# Side-chain preferences of a minibinder against glycerol-3-phosphate cytidylyltransferase

Target, glycerol-3-phosphate cytidylyltransferase: MKKVITYGTFDLFHYGHMKLLERAKNLGDYLIVGLSTDEFNLQKQKKSHHSYEHRKFILETIDLVNEVIPEKNWEQKISDIQKHDIDTFVIGDDWKGKFDFLKEYCEVIYLPRTDGISTTQIKKDMASL

Starting minibinder, 81 residues: MRHLMRKLKELIDRQPLDSYSEVKTNADAIVKALHIHGGNKDNLQELLDYLLKMVKKKTGGDPKLIEQAKQIAAEKLANWQ

Predicted complex (target, then binder):
């Protein structure tokens, strides 16, 4: 069984999030999402529209997602990879190169952006309603 | 849709539902999940009825929280788009 992990906030879930999850799942058999806690987002100077519990509920409705674990800090990625026997770490290519230190522990793949879709743009569109 | 409805009820079953905040969070998430997966107002009505049932069950019939949950459900149904 090939296990894949990806991390993110997944706030205001949209088509771009779905495409990311589809691409990540296609790289293996079992997809784990490391979902940023509200506390960790605040440490990153980021505030989501929806709580961790709401964002987790939504992810758990997505058949592509096999498991959701909390992302509480930057340091947990190596231990998550080892604890869950992760074969592939996947993230958007906006982060290209920044997770290469994980290559000692598993495969690292940076996925190209899905153009024209971002949480920031969705927030702006909702505000104009 | 039958699979989503069953999954949503299972997710609701796991929620504590002991406070206004928890009930509101669950109601908001139900609306969002139905929008993501192409649900309709009949699906929403069914899930909100289920949510109310679970609030009654888990709180032993707390009348204040049940009334708040009824108000939340009525608002979500009235605002369904």

The site centred on a helical stretch of the target bearing Glu53, His54, Phe57, Ile58, Glu60 and Thr61, bordered by loop residues including Phe13 and Asp63. It offered hydrophobic surface alongside acidic and hydrogen-bonding groups, and the binder met it with its first two helices. All structures and binding effects described here were computed, and none should be taken as an experimental result.

Each mutant was made from the best design up to that point, the incumbent, and compared with it.

## Polar contacts and the loop after helix 1

The mutation p.Arg14Tyr, in binder helix 1, was predicted to weaken binding greatly. Arg14 had formed a salt bridge with target Glu60, and with tyrosine there the binder could not be placed reliably on the target. Tyrosine carries no positive charge, so loss of the ion pair was a likely cause.

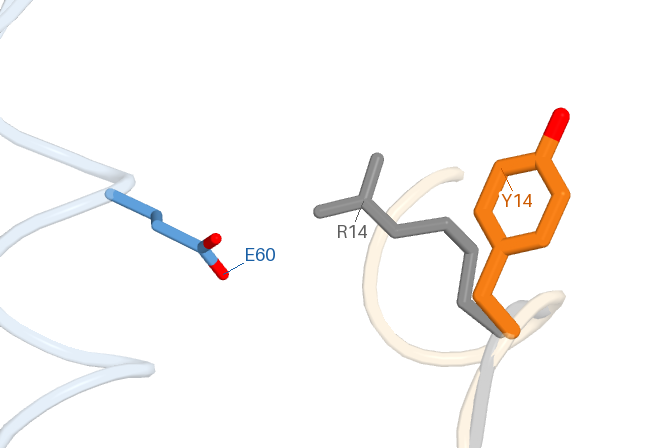
Close-up of p.Arg14Tyr overlaid on the incumbent's pose, with the old side chain in gray, the new one in orange and target Glu60 in blue. Each close-up shows one of several predicted models, with close polar atoms joined by dashes; a bond that most other predictions lack is treated as absent in the text.

In helix 2, p.His37Gln was expected to give a weaker binder. His37 had both hydrogen-bonded to target Thr61 and rested against it, whereas the mutant's position was uncertain. Glutamine can also form hydrogen bonds, which suggested that the shape and rigidity of the ring mattered too.

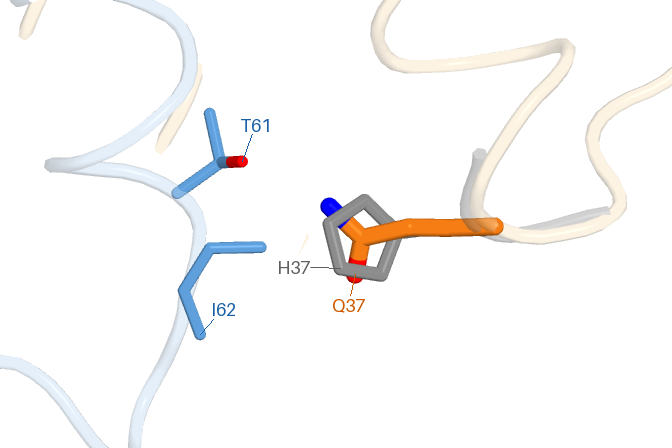
The p.His37Gln mutant laid onto the incumbent's pose, beside target Thr61 and Ile62.

In the loop after helix 1, p.Gln15Met was predicted to weaken binding sharply. Gln15 had only grazed target Phe57, and the mutant gave no dependable complex. So slight a contact did not explain so large an effect.

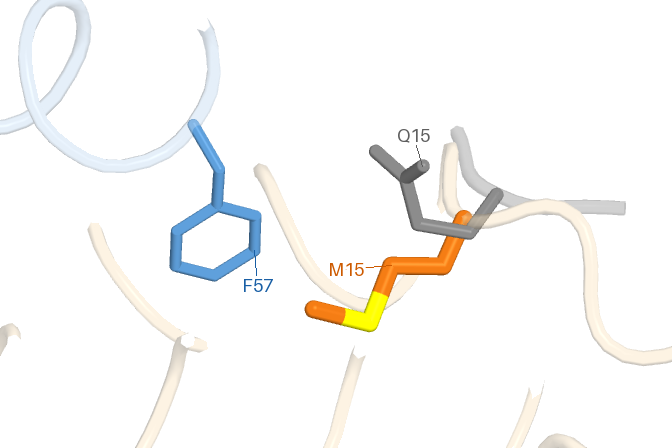
An overlay of p.Gln15Met on the incumbent's pose, near target Phe57.

## The helix faces over target His54, Phe57 and Thr61

The helix 2 mutant p.Thr25His was expected to be a weaker binder. Thr25 had lain against target His54, and no trustworthy binding mode emerged with histidine. An imidazole ring may have been too bulky for a space that suited a small polar residue.

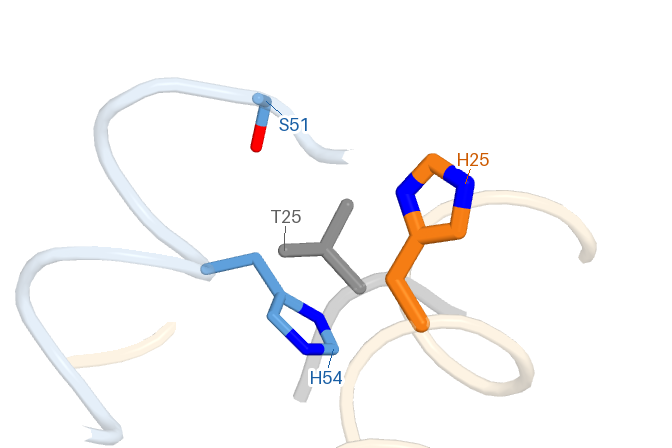
The p.Thr25His mutation with target Ser51 and His54.

In helix 1, p.Leu11Ile was predicted to strengthen binding greatly. Leu11 had packed against target Phe57 and Glu60. Ile11 kept both and also reached target Thr61, while binder Ile12 gained contact with Phe57. Isoleucine is the same size as leucine but branches nearer the backbone, so the gain probably came from a closer fit of shape. This mutant became the incumbent.

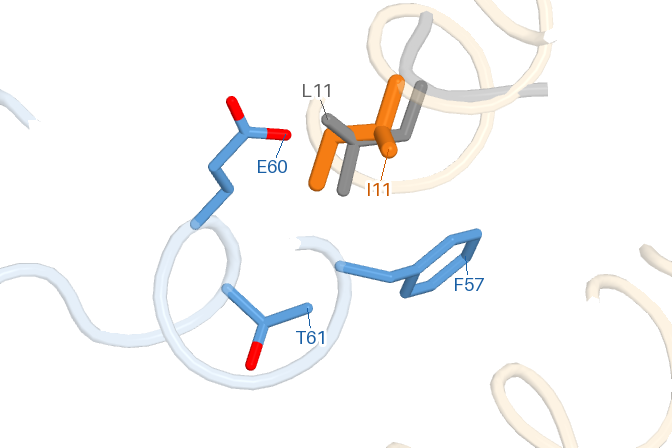
The p.Leu11Ile mutation among target Phe57, Glu60 and Thr61.

One turn earlier in that helix, p.Lys7Tyr was expected to make a much weaker binder. Lys7 had leaned on target Thr61 and formed a salt bridge with target Asp63, while the mutant had no well-defined placement. Lysine offers a flexible hydrocarbon stem with a charged tip, and a rigid, neutral ring presumably could not fill both roles.

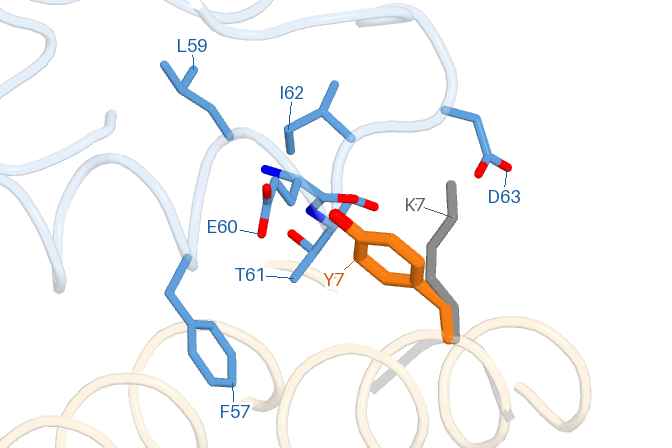
The p.Lys7Tyr mutant superimposed on the incumbent's pose, with target residues including Glu60, Thr61 and Asp63.

Back in helix 2, p.Thr25Val was predicted to weaken binding severely. Threonine had sat against target His54, but with valine the arrangement of the complex was doubtful. Valine nearly matches threonine in shape, with a methyl in place of the hydroxyl. Together with the histidine mutant, this suggested a need for both small size and polarity, although no hydrogen bond from Thr25 to the target had been seen.

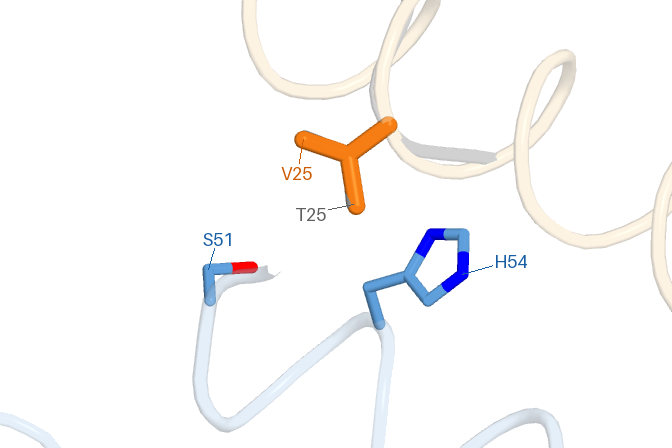
An overlay of p.Thr25Val on the incumbent's pose, next to target Ser51 and His54.

Near the start of helix 1, p.Leu4Thr was expected to yield a far weaker binder. Leu4 had made only glancing contact with target Thr61, and the mutant could not be positioned with confidence. The contacts left the result unexplained, though threonine's lower helix propensity and smaller hydrophobic surface might have unsettled the binder itself.

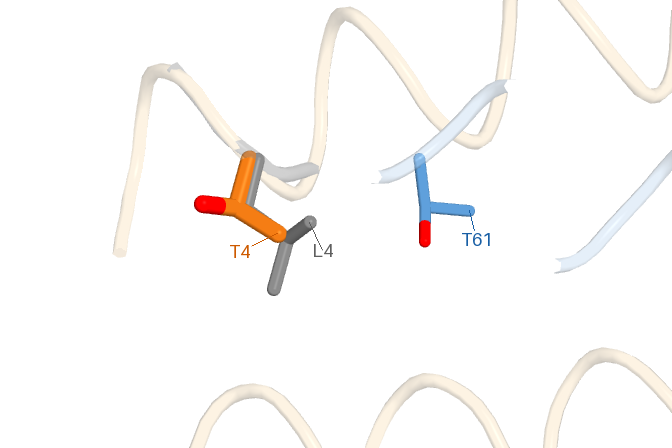
The p.Leu4Thr mutant laid onto the incumbent's pose, near target Thr61.

The helix 2 mutation p.Asn26Tyr was predicted to weaken binding. Asn26 had scarcely reached target Phe57, whereas Tyr26 packed against target Glu53 and Phe57, and binder Leu8 gained contact with target Thr61. These additions did not account for the outcome, and showed that more contact need not mean a better design.

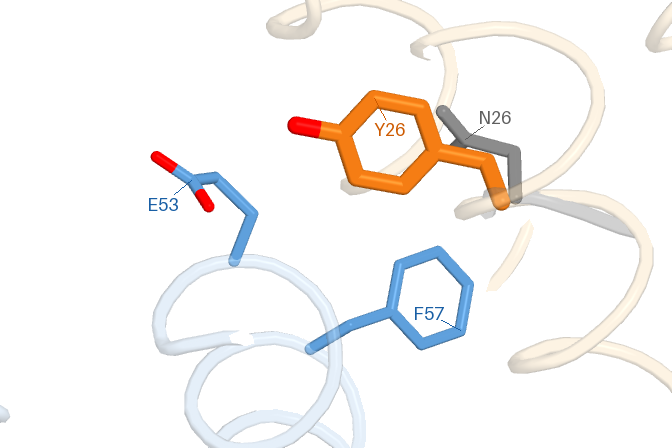
The p.Asn26Tyr mutation beside target Glu53 and Phe57.

With p.Ile11Gly in helix 1, the design was expected to be a much weaker binder. Ile11 had spanned target Phe57, Glu60 and Thr61, and the mutant lacked a reliable bound arrangement. Glycine removes the side chain and makes a helix more flexible, and either effect could have contributed. Ile11 was retained.

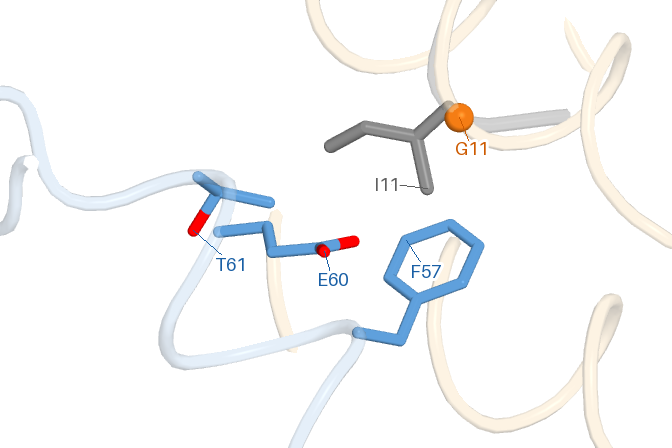
The p.Ile11Gly mutant superimposed on the incumbent's pose, with target Phe57, Glu60 and Thr61.

In helix 2, p.Ala29Val was predicted to weaken binding greatly. Ala29 had nestled against target His54 and Phe57, and valine left the binder's placement unresolved. The helices probably approached too closely here to admit a branched side chain.

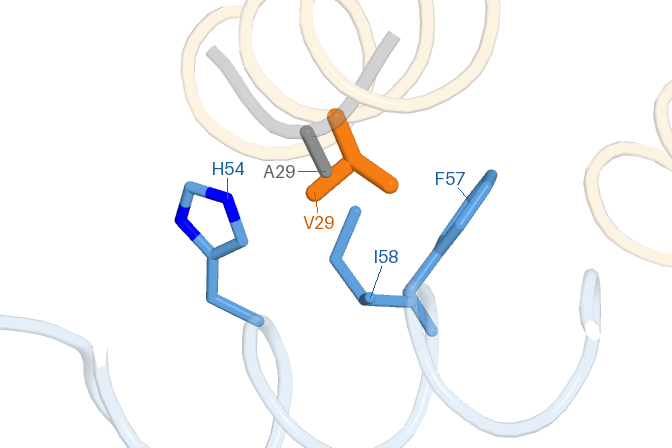
The p.Ala29Val mutation with target His54, Phe57 and Ile58.

The helix 1 mutant p.Ile12Tyr was expected to be a far weaker binder. Ile12 had rested on target Phe57, and no convincing complex was obtained with tyrosine. The larger ring may have crowded the binder side chains gathered around that phenylalanine.

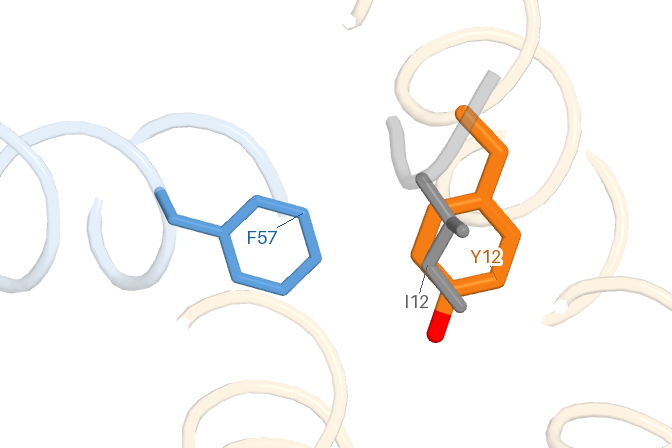
The p.Ile12Tyr mutation next to target Phe57.

## The interface rim and outlying positions

In helix 2, p.Glu22Ser was predicted to strengthen binding. Glu22 had held no persistent contact with the target. Ser22 just brushed target Glu53, and binder Asn26 now packed against target Phe57. Removing a negative charge near Glu53 may have eased repulsion and let the helix settle. This mutant, carrying Ile11 and Ser22, became the incumbent.

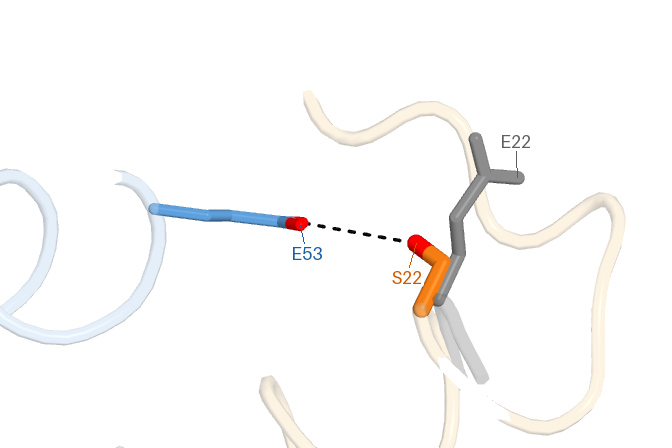
The p.Glu22Ser mutation near target Glu53.

At the beginning of helix 1, p.His3Arg was predicted to leave binding about the same. The hydrogen bond from His3 to target Asp63 became a salt bridge from Arg3. The added attraction may have been offset by the cost of desolvating and ordering a long, charged side chain. His3 stayed.

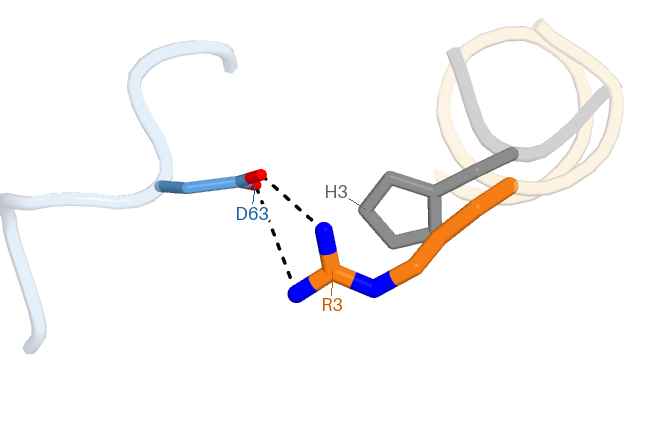
The p.His3Arg mutation beside target Asp63.

The helix 2 mutant p.Lys32Gln was expected to be a stronger binder. Lys32 had hydrogen-bonded to the backbone of target Phe13 and packed against target Phe13 and Ile58. Gln32 gave up Phe13, kept Ile58 and formed a hydrogen bond with target His54, while binder Ile36 regained a contact with Ile58 seen in the starting design. A neutral amide plausibly suited this partly hydrophobic patch better than a charged amine. Gln32 joined Ile11 and Ser22 in the incumbent.

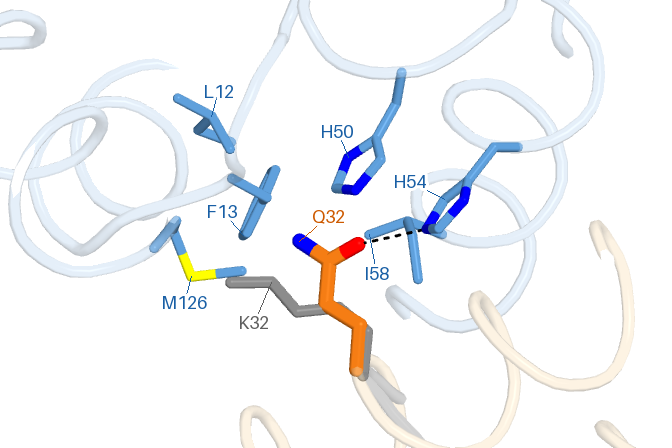
The p.Lys32Gln mutation with target residues including Phe13, His54 and Ile58.

In a binder loop, p.Gly61Asp left predicted binding essentially unchanged. Neither glycine nor aspartate made lasting contact with the target, consistent with a position outside the interface. The mutation was not carried forward.

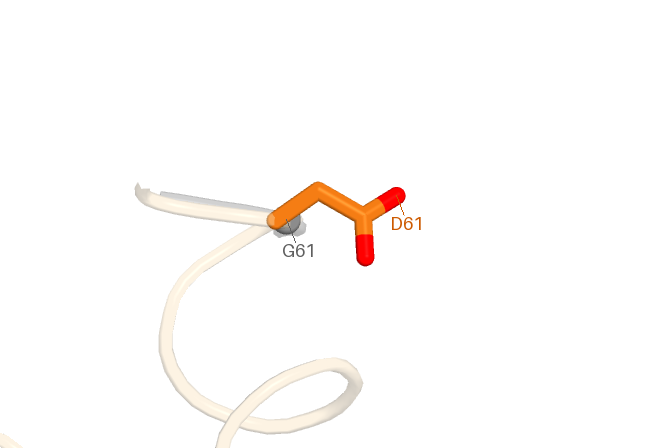
The p.Gly61Asp mutation, with no target residue close enough to be drawn.

Made again on the incumbent that now carried Gln32, p.His3Arg was expected to give a binder of similar strength. A salt bridge once more replaced the hydrogen bond to target Asp63, suggesting that either polar partner served. His3 was kept.

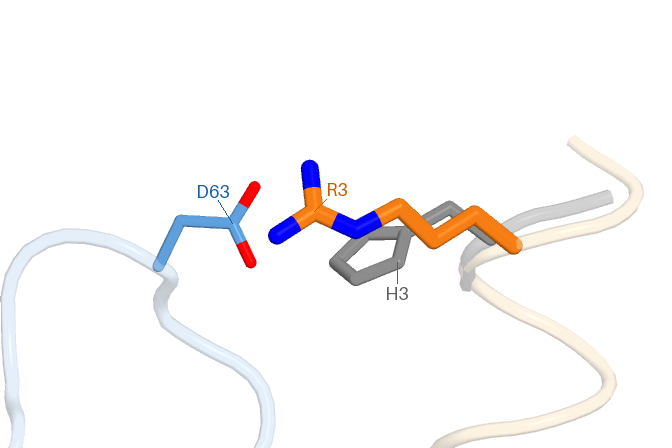
The p.His3Arg mutation with target Asp63.

## The interface as a whole

The best design was p.Leu11Ile/p.Glu22Ser/p.Lys32Gln. It was expected to be a much stronger binder than the starting design, and its interface was modelled with confidence.

Its sequence: MRHLMRKLKEIIDRQPLDSYSSVKTNADAIVQALHIHGGNKDNLQELLDYLLKMVKKKTGGDPKLIEQAKQIAAEKLANWQ

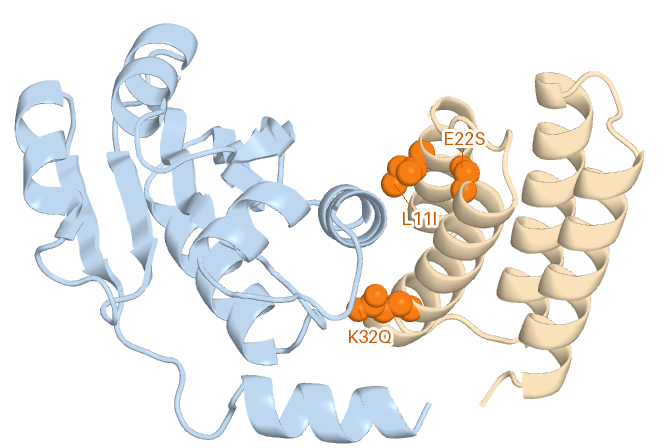
The whole final complex, with the target in pale blue, the binder in pale orange and the side chains changed by p.Leu11Ile/p.Glu22Ser/p.Lys32Gln as orange spheres.

The predictions favored a closely fitted cradle for target Phe57, built from binder Leu8, Ile11, Ile12, Asn26, Ala29 and Ile30, with binder Ile36 covering target Phe13 and Ile58. Among the residues compared, they preferred isoleucine at positions 11 and 12, the small alanine at 29 and asparagine over tyrosine at 26.

Around that core, they favored positive charges at binder positions 7 and 14, facing target Asp63 and Glu60, and a small neutral residue at 22, near target Glu53. They also favored binder Thr25 and Gln32 against target His54, and binder His37 against target Thr61. Binder position 3 accepted either histidine or arginine.

The predictions argued against adding bulk at binder positions 12, 25, 26 or 29, removing the side chain at 11 or the hydroxyl at 25, and trading the salt bridges at 7 or 14 for tyrosine. They also favored leaving binder Leu4 and Gln15 in place, even though both only skimmed the target.